Interviewer: How does a nanobody hold a surface that mixes acidic and basic side chains with greasy ones? That is the problem posed by this ABM domain-containing protein from Gammaproteobacteria.

The target is: MFFIEVFERVHRDRESEYLQLSRDNDIIVRQNEPGMLIHIQTRVAEDDVSVTYRWQETYTDVDAFRLHRQTPNVQAHMEQLADGILVEPISIVVYCDWPEERQRKWLERTENLSFATLASGYLR

The starting nanobody, numbered sequentially rather than by an antibody scheme, is: QVQLVESGGGLVQAGGSLRLSCAASGFTLSDYAAAWYRQAPGKEREWVAAIRRDGGTTKYADSVKGRFTISRDNAKNTVYLQMNSLKPEDTAVYYCYVIGDDQYWGQGTQVTVSA

A model of the two together, with the target as the first chain:
């Protein structure tokens, strides 16, 4: 299992549009991606000008995550977010028990990604 | 190493023009949508313009519409922001942002517009 959290900070005046885009994309993900096991969105913070949403995403494995990012509907969704919805880059937290070397190699590829290394628990 | 590097900022008088460049290295920019953001001192970061991967679809914030033009040259792995009819309220650090299957954010370039 591969578990991540994705944080998306959006402009307050674009929140309703963002939620509709999220729902439209989630319908397609749910229909077409059997490797996506959990795909849930919650509202976690706000200030005067922005709202932060958290996605909790569980995949069968890392390959299912990579395939998700490459699908046409997800690519289109990311383009829509770039149309002035996002206040800042998307933040990703990867929950893992990976060796530090594997974590370091992963970070060479992606900015605004961090690792939450398990102190206890497991991912099958 | 993957990088986005902005350039072309500087000091200009109101009514003037500047062209910002955002050069990508370590990845292929044609696979990414691109956007420009700006942040004035003491203000929240603000979206300015976006261009999709196809290079033909562009969008602008109302505050810059008609004055700014976003473009891309995939052969040079570069995104541009042409800024015309500059106003003091355009003074900010300008950041390049790209998103596809990954995302990257530049370090910014200062634009200062004097009255």

Designer: Every structure and outcome here comes from computation, not measurement.

Interviewer: In the nanobody's CDR3 loop, Tyr104 lies against target Arg109 and hydrogen-bonds to its backbone. Does Tyr104Arg make the binder stickier?

Designer: No, it is predicted to be less sticky, with no reliable binding arrangement. Trading a ring for a positive charge beside another arginine plausibly causes repulsion.

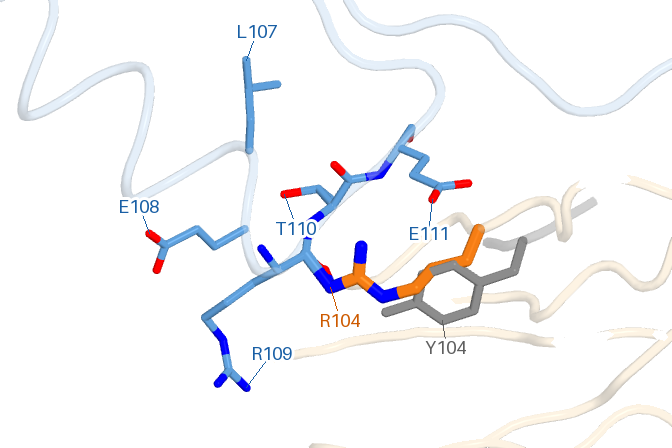
Tyr104Arg near target Arg109, with the old side chain gray, the new one orange and target residues blue. Here and below, any dashes link polar atoms that lie close in one sampled model; the description keeps to bonds found in a majority of the models.

Interviewer: CDR3's Asp101 only grazes target Arg69, Gln70 and Gln75. Is the interaction likely to be reinforced by Asp101Leu?

Designer: No, likely undermined. The model cannot place this variant confidently; greasy leucine may suit those polar neighbours poorly.

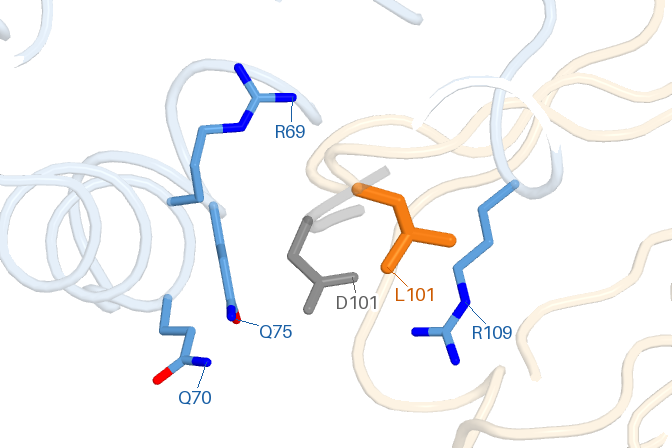
Asp101Leu near target Arg69, Gln70 and Gln75.

Interviewer: Ala33, in CDR1, rests on target Glu79. Briefly: Ala33Arg and binding?

Designer: Impairs it, by prediction. No dependable complex emerges, so a complementary charge alone seems insufficient. Perhaps it crowds the binder's own Arg52 and Arg53.

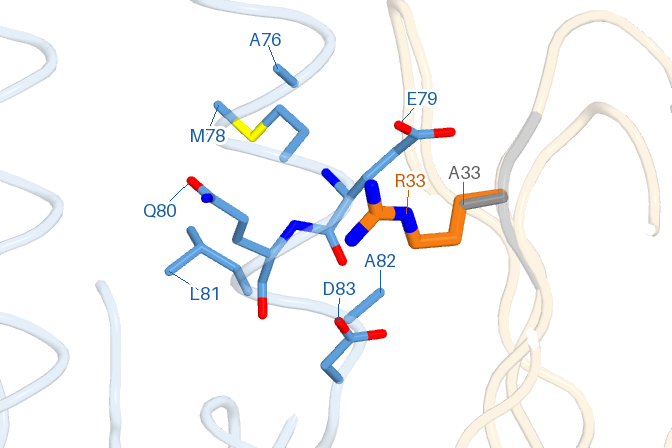
Ala33Arg laid onto the earlier pose, near target Glu79 and Asp83.

Interviewer: CDR3's Ile99 touches target Met78. What is the expected binding outcome of Ile99Trp?

Designer: Probably diminished binding, with the docking uncertain. Tryptophan keeps the hydrophobic character but may be too broad.

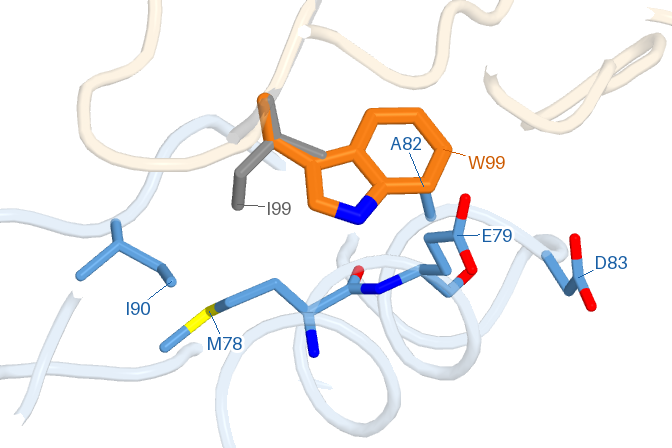
Ile99Trp laid onto the earlier pose, near target Met78 and Ile90.

Interviewer: Tell me what Ile99Phe, at that same contact with Met78, does to affinity.

Designer: It lowers predicted affinity, again without a settled placement. I infer that rigid rings fit badly here.

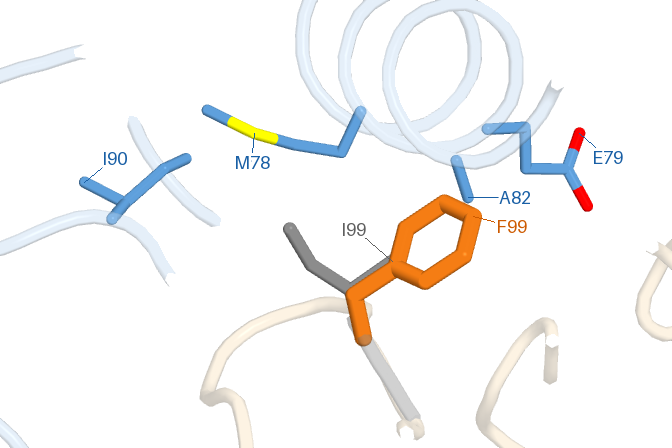
Ile99Phe laid onto the earlier pose, near target Met78 and Ile90.

Interviewer: Does Ile99Met/Asp101Ala, changing both the Met78 contact and the residue skimming target Arg69, make the binder stickier?

Designer: No, less sticky in the model, which offers no trustworthy complex. Neither replacement can be blamed individually.

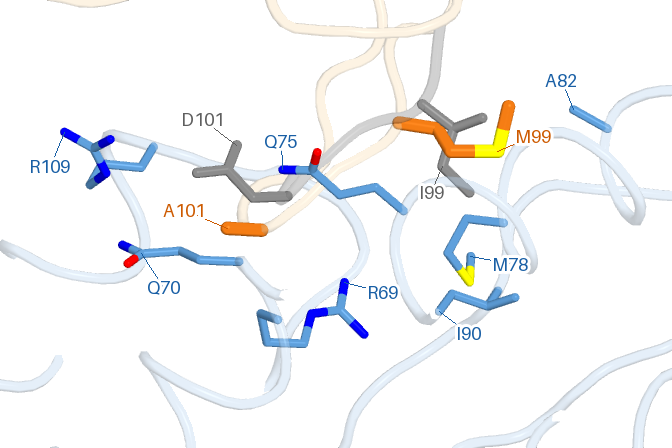
Ile99Met/Asp101Ala near target Met78 and Arg69.

Interviewer: Tyr97, in CDR3, leans on target Pro89. Is the interaction likely to be reinforced by Tyr97Phe?

Designer: No, likely undermined, and the binding mode becomes doubtful. Only a hydroxyl is removed, and the contacts don't explain why that matters.

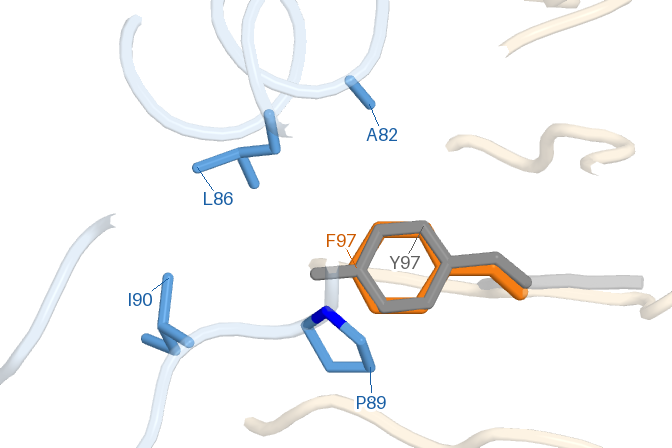
Tyr97Phe near target Pro89.

Interviewer: Briefly: Ala33Thr/Ile99Leu, at the contacts with target Glu79 and Met78, and binding?

Designer: The prediction is that it impairs it, leaving no convincing fit. Both replacements alter side-chain branching, and either could be responsible.

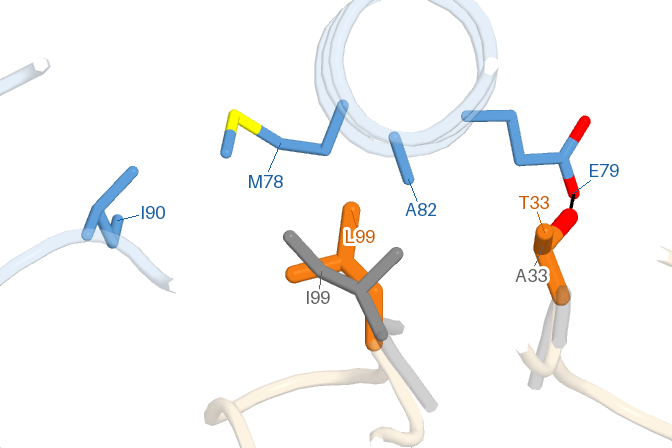
Ala33Thr/Ile99Leu near target Glu79 and Met78.

Interviewer: CDR3's Gln103 touches target Ile90 and hydrogen-bonds to its backbone, while Ala33 still meets Glu79. What is the expected outcome of Ala33Tyr/Gln103Glu?

Designer: Probably diminished binding, without a credible arrangement. Glutamate cannot donate a hydrogen bond as glutamine does, which may matter, but the pair doesn't isolate it.

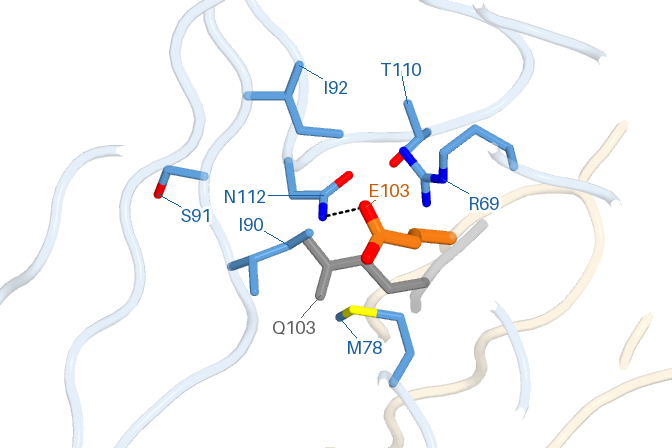
The Gln103Glu replacement near target Ile90 and Asn112.

Interviewer: The starting design remains the running best, its Asp101 just brushing target Arg69, Gln70 and Gln75. Tell me what Asp101Ser does to affinity.

Designer: It raises predicted affinity greatly, and this becomes the running best. Ser101 nestles against Arg69, with a hydrogen bond involving backbone, and the binder's framework Trp105 gains contact with target Glu111. A small, neutral, polar residue may let the loop settle where aspartate and leucine do not.

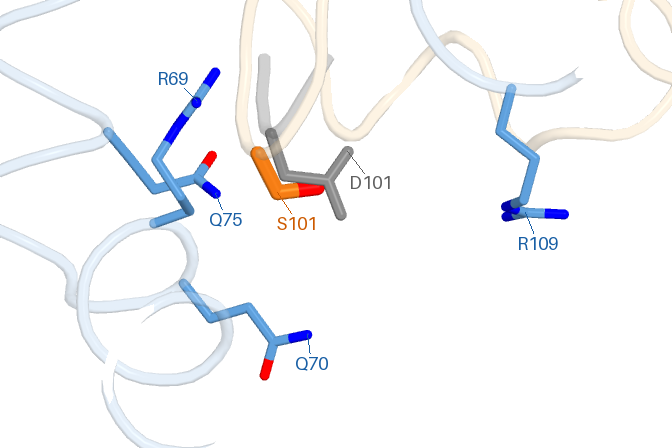
Asp101Ser near target Arg69, Gln70 and Gln75.

Interviewer: We carry Ser101 forward. In CDR2, Arg52 lies on target Glu79 and forms a salt bridge with Asp83. Does Arg52Gln make the binder stickier?

Designer: No, it is modelled as less sticky. Gln52 keeps the Glu79 contact but loses Asp83, the likely cost. The binder's Ala50 now touches Asp83, but its Lys59 comes close to the like-charged target Arg14.

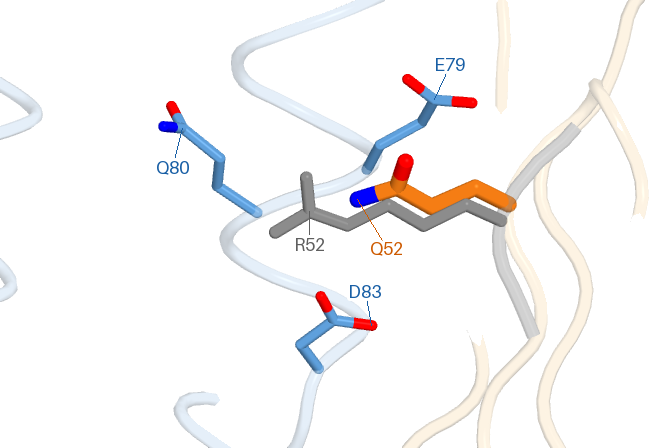
Arg52Gln near target Glu79 and Asp83.

Interviewer: In the running best, Ile99 meets target Met78, while Gln103 touches Ile90 and hydrogen-bonds to the backbones of Ile90 and Glu111. Is the interaction likely to be reinforced by Ile99Leu/Gln103Ala?

Designer: No, likely undermined severely, with no secure docking. Alanine cannot form glutamine's side-chain bonds, though leucine may share the blame.

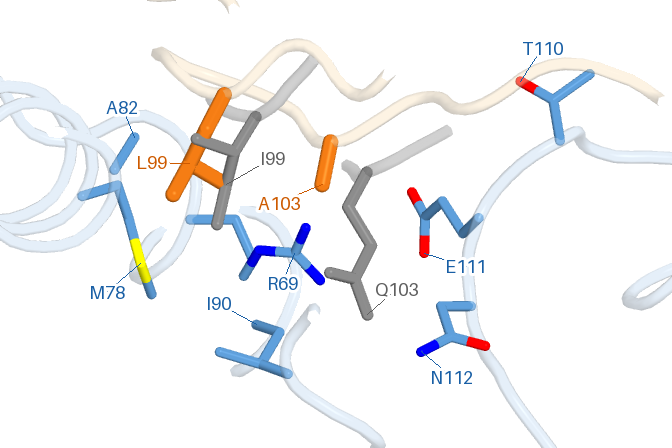
Ile99Leu/Gln103Ala near target Met78, Ile90 and Glu111.

Interviewer: CDR2's Arg53 lies against target Gln75 and Glu79, hydrogen-bonding with both and salt-bridging to Glu79. Briefly: Arg53Asn and binding?

Designer: Impairs it badly, in the prediction, and no clear complex forms. Asparagine presumably lacks both the reach and the charge for that network.

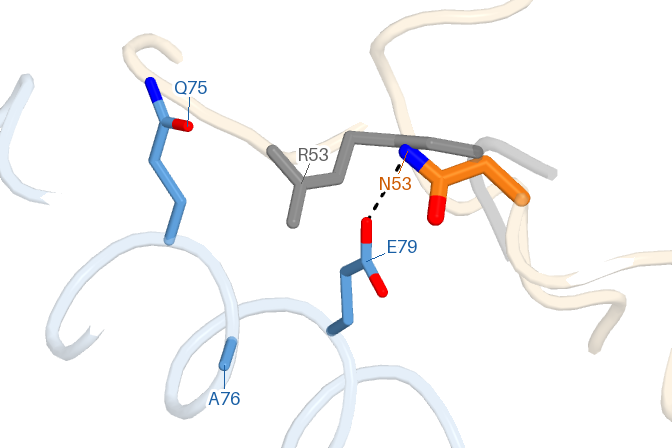
Arg53Asn near target Gln75 and Glu79.

Interviewer: Arg52 still spans target Glu79 and Asp83, and Tyr104 covers Arg109 and Thr110, bonding to the Arg109 backbone. What is the expected outcome of Arg52Ser/Tyr104Thr?

Designer: Probably much diminished binding, with the placement unresolved. Shortening both side chains may strip two contact patches, but their shares can't be separated.

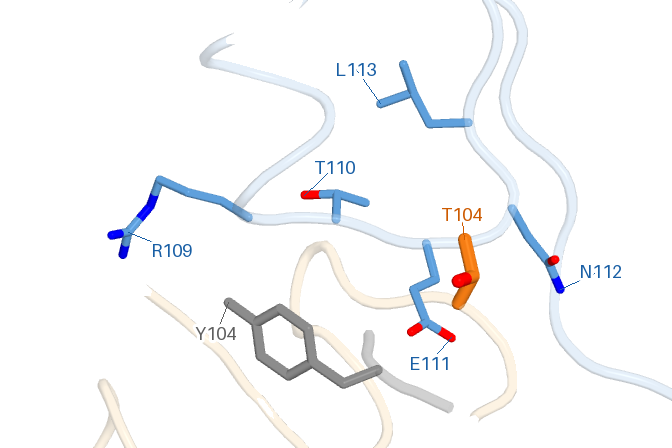
The Tyr104Thr replacement laid onto the earlier pose, near target Arg109 and Thr110.

Interviewer: Tell me what Arg52His does to affinity, given arginine's contact with Glu79 and its salt bridge to Asp83.

Designer: It raises computed affinity, giving a new running best. His52 sits against both acids and hydrogen-bonds to Asp83. Considering glutamine's result, engaging Asp83 seems to matter more than having a salt bridge. In CDR3, Asp102 gains contact with target Thr110, and Tyr104 takes over the Glu111 contact from Trp105.

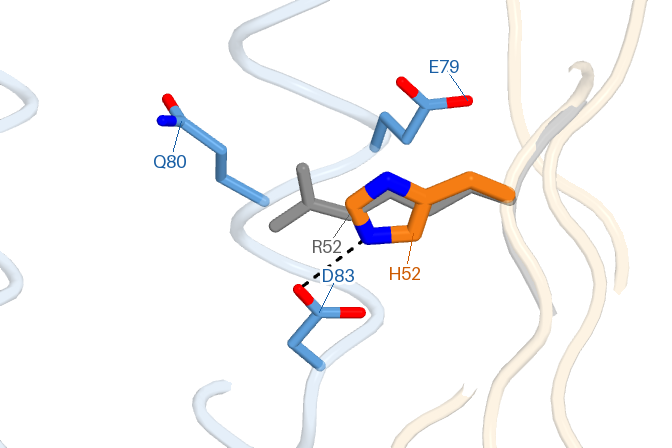
Arg52His near target Glu79 and Asp83.

Interviewer: With Ser101 and His52 retained, Ala33 touches target Glu79, and Ile99 touches Met78 and Ile90. Does Ala33Tyr/Ile99Met make the binder stickier?

Designer: Yes, it is predicted to be stickier, and both replacements stay. Tyr33 spreads across Glu79, Ala82 and Asp83, hydrogen-bonding to Asp83 and the Ala82 backbone. Met99 keeps only Met78. The binder's Gln103 shifts its packing from Ile90 to target Asn112, adding a hydrogen bond, while Ser101 stops packing against Arg69. Framework Tyr37 trades a bond to the target's Leu86 backbone for contact with Pro89.

Tyrosine's wider footprint is a plausible reason, but this step isolates neither replacement. Each appeared earlier in an unfavourable pair, so partners and background seem to matter.

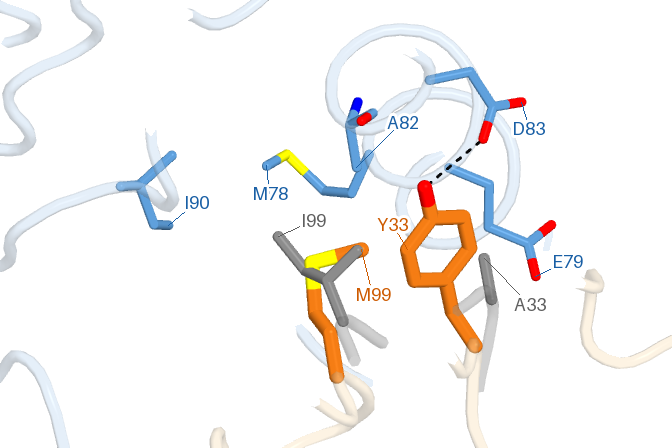
Ala33Tyr/Ile99Met near target Met78, Glu79, Ala82 and Asp83.

Interviewer: Which design is best overall?

Designer: Ala33Tyr/Arg52His/Ile99Met/Asp101Ser, which has a confidently modelled interface and is predicted to bind far better than the start.

Its sequence is: QVQLVESGGGLVQAGGSLRLSCAASGFTLSDYYAAWYRQAPGKEREWVAAIHRDGGTTKYADSVKGRFTISRDNAKNTVYLQMNSLKPEDTAVYYCYVMGSDQYWGQGTQVTVSA

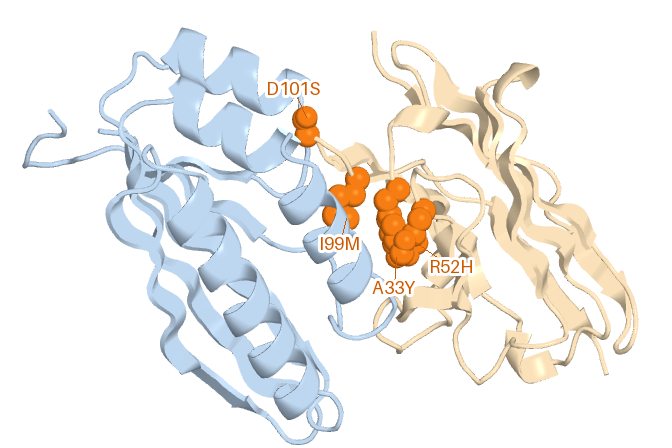
The final complex, with the target pale blue, the binder pale orange and the changed side chains as orange spheres.

Interviewer: What does this target want from a binder?

Designer: Along the target stretch from Gln75 to Asp83, the predictions favor a long positive side chain at binder position 53 and a ring that hydrogen-bonds to Asp83 at 52. Tyrosine at 33 works alongside flexible methionine at 99, which meets Met78. Position 101 does best with small, polar serine.

The binder's Tyr37, Tyr97 and Trp105 gather around target Pro89, while Gln103 and Tyr104 hold the stretch from Arg109 to Asn112. Framework Trp47 against target Ala82 to Gly84, and Glu44 paired with target Arg9, persist but are never varied.

The predictions discourage arginine at 33 or 104, aromatic rings at 99, leucine at 101, phenylalanine at 97, glutamine at 52 and asparagine at 53. Replacing Gln103 also looks risky, though that evidence comes only from pairs.